Side-chain swaps in an antibody against a Caldibacillus debilis regulator

The target is a putative transcriptional regulator from Caldibacillus debilis: MGMGSRLRALRKENGWTIEITAQKLKLGISTYAGYEEERRTPSVPVLIKLSQLFGVSTDYLLGLTKERDIKRLEYDVSLYLTKSGLHWDGVPLTEEELRPIRNVLKLIAERKSRHL

The starting antibody Fv, with VH and VL each numbered sequentially, is: VH: EVQLQESGPSLVKPSQTLSLTCSVTGDSISVYFWSWIRKFPGNKLEYMGYISDNGSTGYHPSLKSRISITRDTSKNQYYLQLNSVTTEDTATYYCASAVGEVWGAGTTVTVSS VL: DIVLTQSPATLSVTPGDSVSLSCRASQSVDDALHWYQQKSHESPRLLIKYASERDSGIPSRFSGSGSGTDFTLSINSVETEDFGMYFCQQDQSTPFTFGGGTKLEIK

Folding the sequences together gives this model.
């Protein structure tokens, strides 16, 4: 299933014509139709507009994930701090560096649980 | 491979309705928008209109009172009707995909009494 | 309506010459501008889509440039099969429109 088919499905779910969808994106009719028909690949700025209009991630549009709901970006920090390959702003973090951070977060969470 | 072919009369009398059929093979007409375009004597092209994947249409304003584009998805065909023709409607009529990547062979229609 | 003005109306050249054909839009069409070739007794053939993108199977001697209102089709080293009519077309907004054409003919 290509990006064009995903765009068409999203448009049809909203009940929009090609013309209305192009208007919402401030694109020409043939330009938007070309994306659905895969005669043309969106530029990065257009891909962002498509993501915003349809409420889906750019990864979903590109087919890198099947997950559509961007609200699933909630993060449980305890799950991430135990993963390998963790880094801060491009700087890799070691287990020795992470262990005290996890301990501080654990203490914070325990204190909040005691207050309710 | 997508192929388009026009069919219909080659001669129509003034004041009559011109009716043409475009038969599409190799793809479904329900997933794109499809066009009618004509070429006048003197090599001038006019985009007459289109029918979209959900059946909505867009027409050239000068033709809006006389033109109708319809389709039959079960036959994979779409149609042109142009009412009240005059000799000025003499042209070669083409069906084409939306951005003109595929064209029919064209059919020449003469409007003459 | 967006008017597309093509110039020159006729261009006479010898095979091997390089040429440029102009298309000017009355208002911006961004890059929704396409170029077609039509030889006698043939259907139009898409050459360049979206101002600069060659269609599949189109020789590299054809190239397109421009955006907004001013567009150019270039043919490097014209071959004998290149003679015929050339049209630009916009589909940025309805009604979609064609230019008046440029005839490329042998000198």
């Amino acid at each position: 299933m290509g990006m064009g088919s995903r765009l068409r499905a999203l448009r049809k779910e909203n009940g929009w014509t090609i013309e209305i969808t192009a208007q919402k994106l401030k694109l020409g009719i043939s330009t938007y139709a070309g994306y659905e028909e895969e005669r043309r690949t969106p530029s990065v700025p257009v891909l962002i507009k498509l993501s915003q209009l349809f409420g889906v991630s750019t990864d979903y549009l590109l087919g890198l994930t099947k997950e559509r709901d961007i609200k699933r970006l909630e993060y449980d920090v305890s799950l991430y701090l135990t993963k390998s390959g963790l880094h801060w702003d491009g700087v890799p973090l070691t287990e020795e560096e992470l262990r005290p951070i996890r301990n501080v977060l654990k203490l914070i969470a325990e204190r909040k649980s005691r207050h309710l | 491979e997508v192929q388009l072919q026009e069919s219909g009369p080659s001669l129509v009398k003034p004041s009559q309705t011109l009716s043409l059929t475009c038969s599409v093979t190799g793809d479904s007409i329900s997933v794109y928008f499809w066009s009618w375009i004509r070429k006048f004597p003197g090599n001038k092209l006019e985009y007459m209109g289109y029918i979209s994947d959900n059946g909505s249409t867009g027409y050239h304003p000068s033709l809006k009172s006389r033109i109708s584009i319809t389709r039959d998805t079960s036959k994979n065909q779409y149609y042109l009707q142009l009412n009240s023709v005059t000799t000025e409607d003499t042209a070669t009529y083409y069906c084409a995909s939306a951005v003109g990547e595929v064209w029919g062979a064209g059919t020449t229609v003469t409007v003459s009494s | 309506d967006i008017v597309l003005t093509q110039s020159p109306a006729t261009l006479s050249v010898t095979p091997g010459d390089s040429v440029s054909l102009s298309c000017r839009a009355s208002q911006s069409v961004d890059d929704a501008l396409h170029w077609y070739q039509q030889k006698s007794h043939e259907s139009p053939r898409l050459l360049i889509k979206y101002a600069s993108e060659r269609d599949s199977g189109i020789p590299s001697r054809f190239s397109g440039s421009g955006s907004g209102t001013d567009f150019t089709l270039s043919i490097n080293s014209v071959e004998t099969e290149d003679f015929g009519m050339y049209f630009c077309q916009q589909d940025q907004s309805t009604p979609f429109t064609f230019g008046g054409g440029t005839k490329l003919e042998i000198k």

All structures and binding effects here are computed predictions, not experimental results.

Round 1 pairs VH F33P with VH D53A. VH F33 rests against target I29 and A33, while VH D53 forms salt bridges with target R11 and K12, near the like-charged E36. Is the pair a predicted upgrade over the starting design?

No, it's a downgrade, and the variant cannot be placed reliably on the target. Lost salt bridges or a loop distorted by proline could each be responsible.

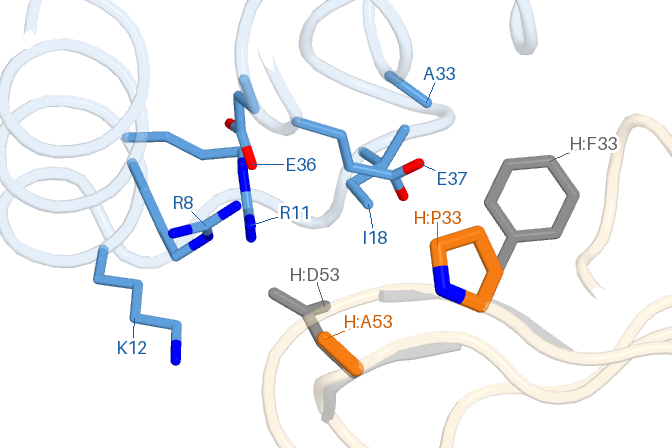
VH F33P and D53A on the earlier pose, with old side chains gray, new ones orange, and target residues including R11, K12 and A33 blue. These views use one predicted model apiece and draw its polar contacts as dashes; the text goes by what most predictions agree on, which may be fewer bonds.

Round 2 tries VL D91S and Q92R. VL D91 lies against target S30 and hydrogen-bonds to it, while VL Q92 grazes target G28 and I29. Is predicted binding enhanced?

No, it is diminished. No dependable complex emerges, so contacts cannot show which swap is responsible.

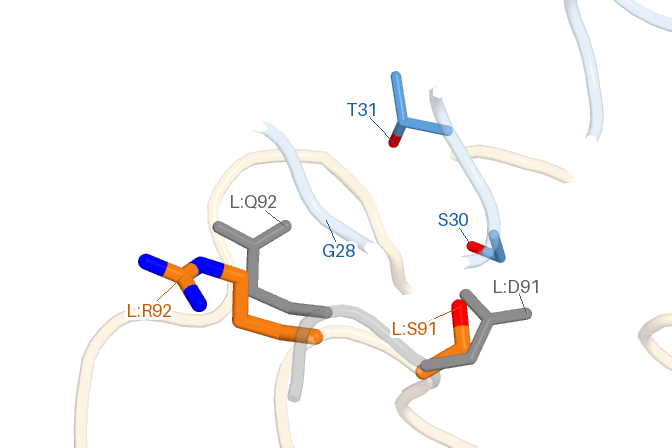
VL D91S and Q92R on the earlier pose, beside target G28, S30 and T31.

Round 3 makes VL D31I and K49G. VL D31 forms a salt bridge with target R40, and the framework residue VL K49 just reaches target R39. True or false: these swaps would boost predicted affinity.

False; it goes down, and the binding geometry becomes uncertain. Isoleucine cannot pair with the arginine's charge, and glycine may loosen the framework, but their effects cannot be separated.

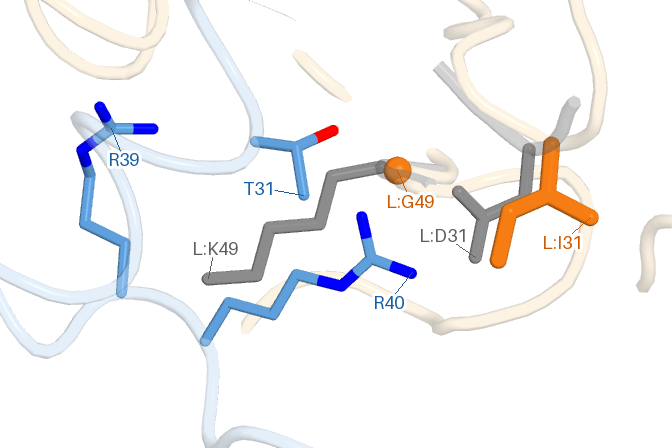
VL D31I and K49G on the earlier pose, near target T31, R39 and R40.

Round 4 combines VH A98F with VL Q92H. VH A98 only brushes target R39, as VL Q92 does target G28 and I29. Relative to the starting design, is this a tighter or a looser binder?

Tighter, by prediction, and both swaps are kept. VH F98 settles against target S30 and A33. VL H92 meets target G28 and makes a backbone-to-backbone hydrogen bond with I29, while VL D91 gains a similar bond with target S30. VH F33 trades target I29 for I18. The new rings probably fill underused space, though neither can be credited alone.

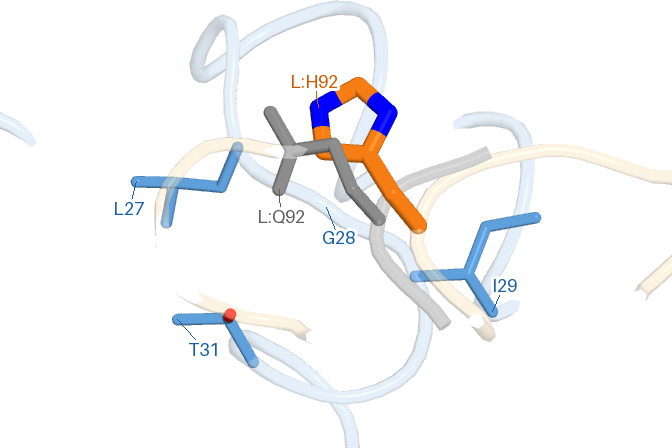
VL Q92H beside target L27, G28, I29 and T31.

For round 5, consider VH V31I with V99Y. VH V31 lightly touches target R8 and E37, and VH V99 leans on target R39. Does the pair raise, lower or preserve binding?

It lowers predicted binding and is dropped. VH I31 remains peripheral, while VH Y99 keeps the R39 contact and hydrogen-bonds to the target backbone at A33 and G34. VL T94 picks up target I29, but VH F98 loses target A33, VL Y50 its packing against target S30, and VL E53 a salt bridge with target R40. The bulky tyrosine may win its bonds by displacing its neighbours.

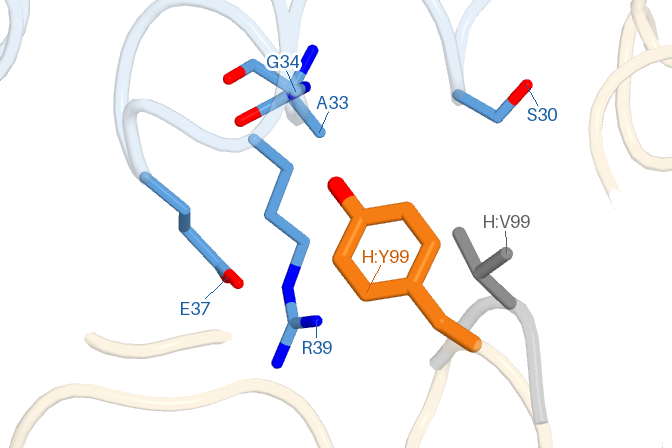
VH V99Y among target S30, A33, G34, E37 and R39.

Round 6 makes VL D91S alone, replacing the aspartate that touches and hydrogen-bonds to target S30. Is it an upgrade over the best design so far?

No, it's a predicted sideways move, and the aspartate stays. Serine maintains hydrogen bonding to target S30, and VL Y50 gains packing against target R39. A negative charge seems unnecessary here, which suggests that round 2 suffered from VL Q92R or from the combination.

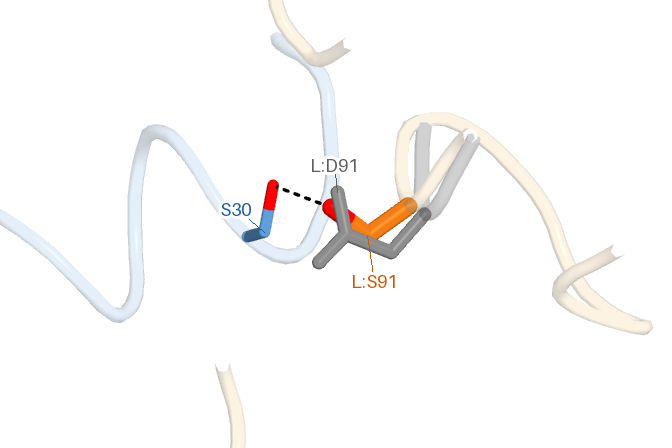
VL D91S next to target S30.

Round 7 brings VH D53F and VL Y50K. VH D53 pairs with target R11 and K12. VL Y50 lies against target S30 and R40, hydrogen-bonding to R39 and the S30 backbone. Does the variant enhance binding?

No, predicted binding is greatly diminished, with no trustworthy placement on the target. Removing an acid and adding a lysine probably both work against these positively charged patches.

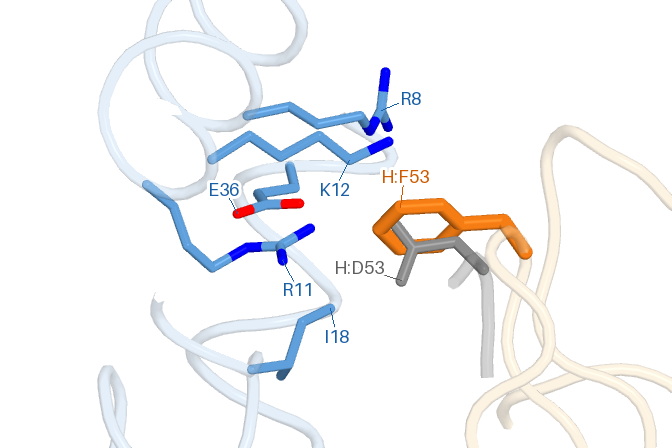
VH D53F on the earlier pose, with target R8, R11, K12 and E36.

Round 8 tests VH F33L. The phenylalanine now contacts target I18 and has a backbone hydrogen bond to target E37. True or false: leucine would boost affinity.

True, modelled affinity goes up, and the swap is carried forward. VH L33 still contacts target I18, though the E37 bond is absent, and VH F98 gains a backbone hydrogen bond to target R39. A smaller hydrophobic side chain may let nearby loops settle, but the contacts do not fully explain the gain.

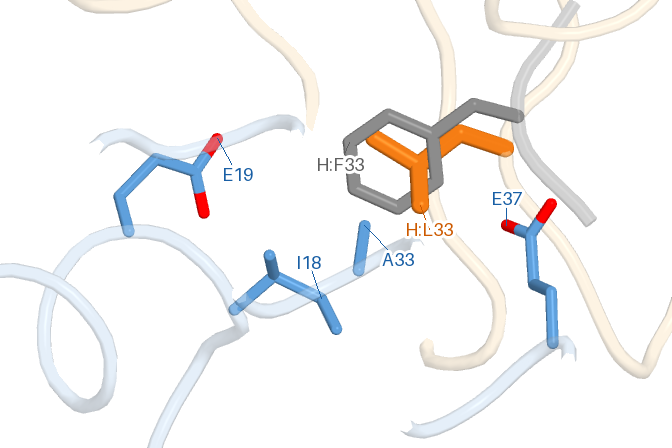
VH F33L with target I18, E19, A33 and E37.

Round 9 joins VH Y32L to VL D91H. VH Y32 sits against target E37, and VL D91 still bonds to target S30. Is this variant tighter or looser than the best design so far?

It is predicted to be looser, so neither swap stays. Both new residues keep their target partners, and VH F98 reaches target I29. However, VH F98 loses its bond to target R39, VH V99 its packing there, and VL Y50 its bond to the target S30 backbone. The larger histidine may crowd this region, though the leucine could also contribute.

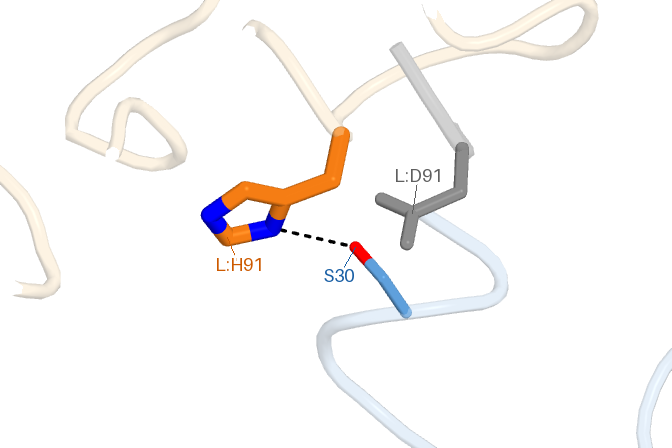
VL D91H beside target S30.

In round 10, consider VH F98E with VL Y50R. VH F98 covers target S30 and A33 and bonds through its backbone to R39. VL Y50 contacts target S30, R39 and R40. Is binding raised, lowered or preserved?

Predicted binding is lowered sharply, and no reliable complex is found. Replacing both rings with charged groups probably sacrifices packing, and the new arginine would face the target's own arginines.

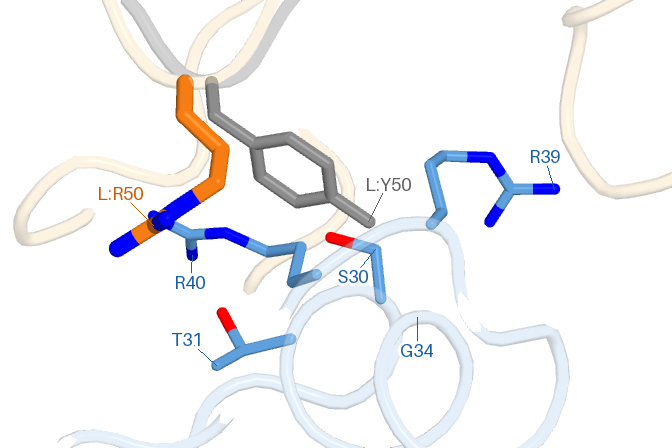
VL Y50R on the earlier pose, near target S30, T31, R39 and R40.

Round 11 introduces VH V31W and V99I. VH V31 has a backbone hydrogen bond to target R8, and VH V99 rests on target R39. Is this an upgrade over the best design so far?

Yes, it's a predicted upgrade, and both swaps are adopted. VH W31 keeps the backbone bond and spreads across target G4, S5 and R8, while VH I99 stays on target R39. VL T94 replaces VH Y50 as the hydrogen-bond partner of target E19, and VH L33 loses target I18. The broad indole surface is a plausible source of the gain, although isoleucine may share in it.

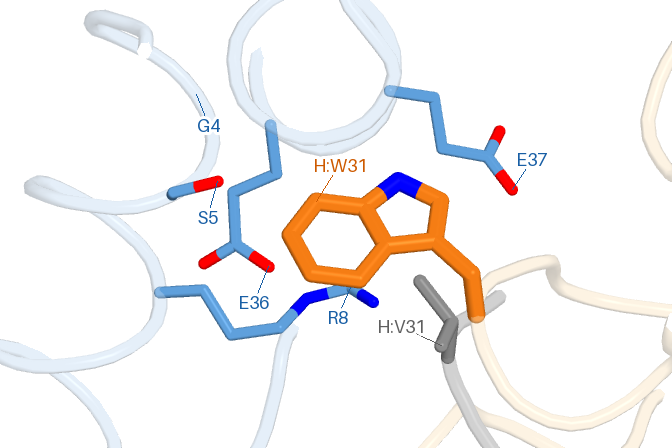
VH V31W with target G4, S5, R8, E36 and E37.

Round 12 makes VH W31E, replacing the ring that lies across target G4, S5 and R8. Is binding enhanced?

No, computed binding is diminished, and tryptophan remains. VH E31 retains the backbone bond and adds a salt bridge with target R8, but the packing disappears. Covering this helix, where glycine allows a close approach, appears to be worth more than another charge pair.

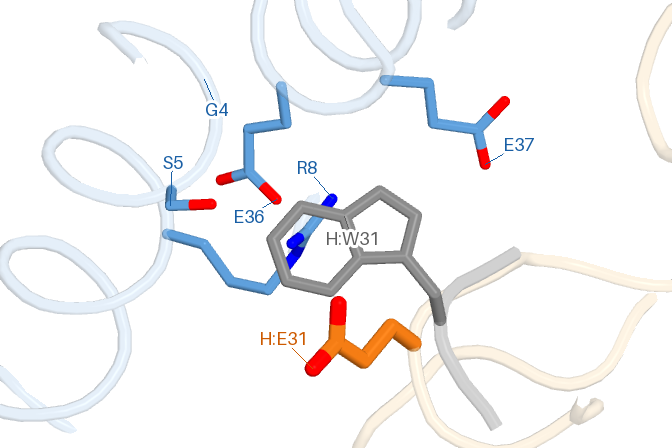
VH W31E beside target G4, S5 and R8.

Round 13 combines VH D53Y and VL D31Y. VH D53 now forms salt bridges with target R8, R11 and K12, near E36, while VL D31 pairs with target R40. True or false: the tyrosines would boost affinity.

False; predicted affinity falls steeply, leaving no dependable binding geometry. Tyrosine is larger and uncharged, so lost salt bridges and crowding are likely causes. Every variant that replaces either aspartate has fared worse, though always with a second swap present.

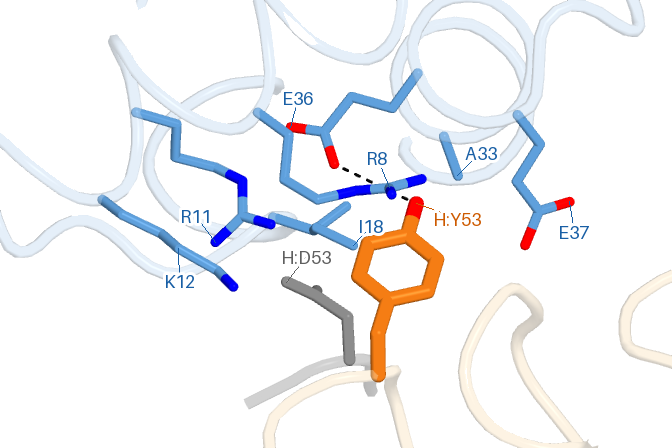
VH D53Y among target R8, R11, K12 and E36.

Round 14 tries VL A32D, where the alanine only skims target S30 and T31. Relative to the best design so far, is the variant tighter or looser?

Tighter in the prediction, and the swap is kept. VL D32 presses against target S30 and hydrogen-bonds to both the backbone and side chain of T31. VL Y50 gains hydrogen bonds to target S30 and R39, while VH E101 loses its packing against that arginine. The short carboxylate probably helps by accepting bonds that a methyl group cannot.

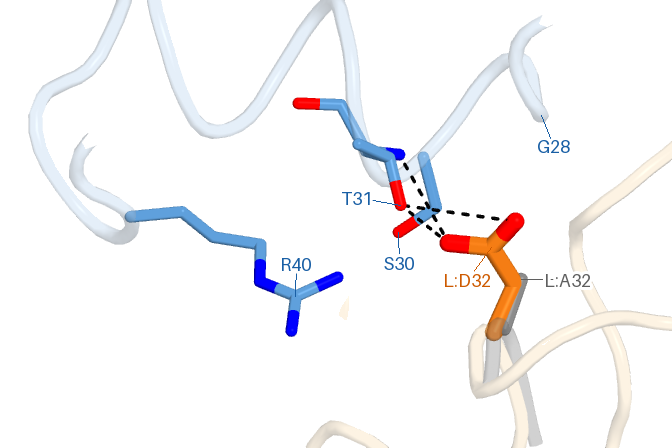
VL A32D with target G28, S30, T31 and R40.

For round 15, consider VH S56R, at a serine in marginal contact with target T17. Does it raise, lower or preserve binding?

It lowers predicted binding, so serine stays. VH R56 lies against target T17, and the hydrogen bond to target E19 passes from VL T94 back to VH Y50. These changes do not clearly explain the loss.

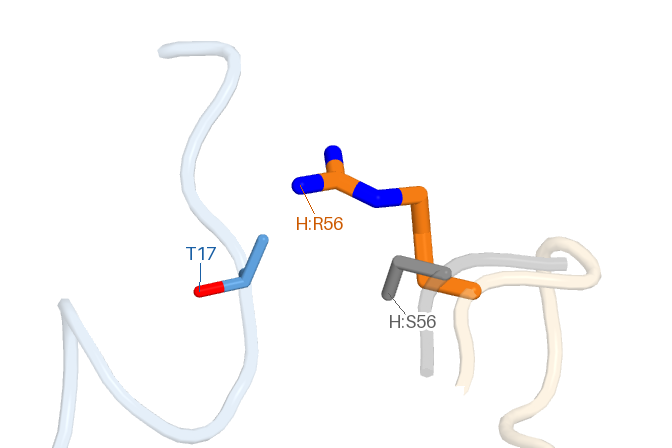
VH S56R next to target T17.

The best design overall comes from round 14 and carries VH V31W, F33L, A98F and V99I with VL A32D and Q92H. Its interface is confidently modelled, and it is predicted to bind far better than the start: VH: EVQLQESGPSLVKPSQTLSLTCSVTGDSISWYLWSWIRKFPGNKLEYMGYISDNGSTGYHPSLKSRISITRDTSKNQYYLQLNSVTTEDTATYYCASFIGEVWGAGTTVTVSS VL: DIVLTQSPATLSVTPGDSVSLSCRASQSVDDDLHWYQQKSHESPRLLIKYASERDSGIPSRFSGSGSGTDFTLSINSVETEDFGMYFCQQDHSTPFTFGGGTKLEIK

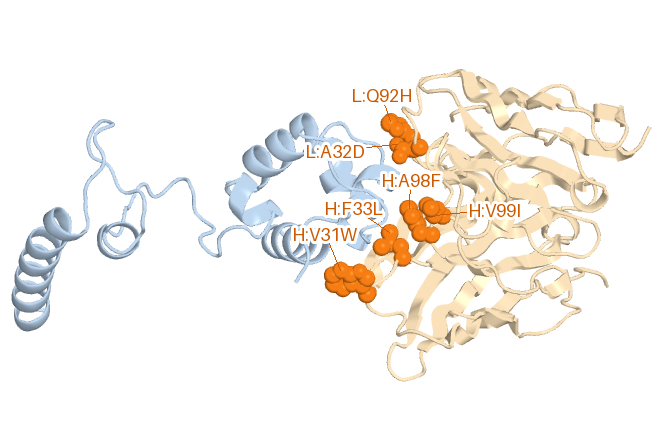
The whole final complex, with the target pale blue, the binder pale orange and the changed side chains as orange spheres.

The predictions favor acids facing the target's basic residues: VH D53 at R8, R11 and K12, VH E101 at R39, and VL D31 at R40. Around target S30 and T31 they favor compact hydrogen-bonding groups, namely VL D32 and aspartate or serine at VL 91, alongside the ring of VL Y50.

They also favor rings where contact is initially sparse, with VH W31 over target G4, S5 and R8, VH F98 on target S30 and A33, and VL H92 at target G28 and I29, though the latter two swaps are tested only together. VH Y32 on target E37 and VL F96 on target I29 supply further packing, while aliphatic side chains suit VH 33 and VH 99.

The predictions argue against removing the acids at VH 53 and VL 31, placing a positive charge at VL 50 or VH 56, or trading packed rings for charges. Rings at VH 99 and VL 91 also look unfavorable, since those variants lose neighbouring contacts.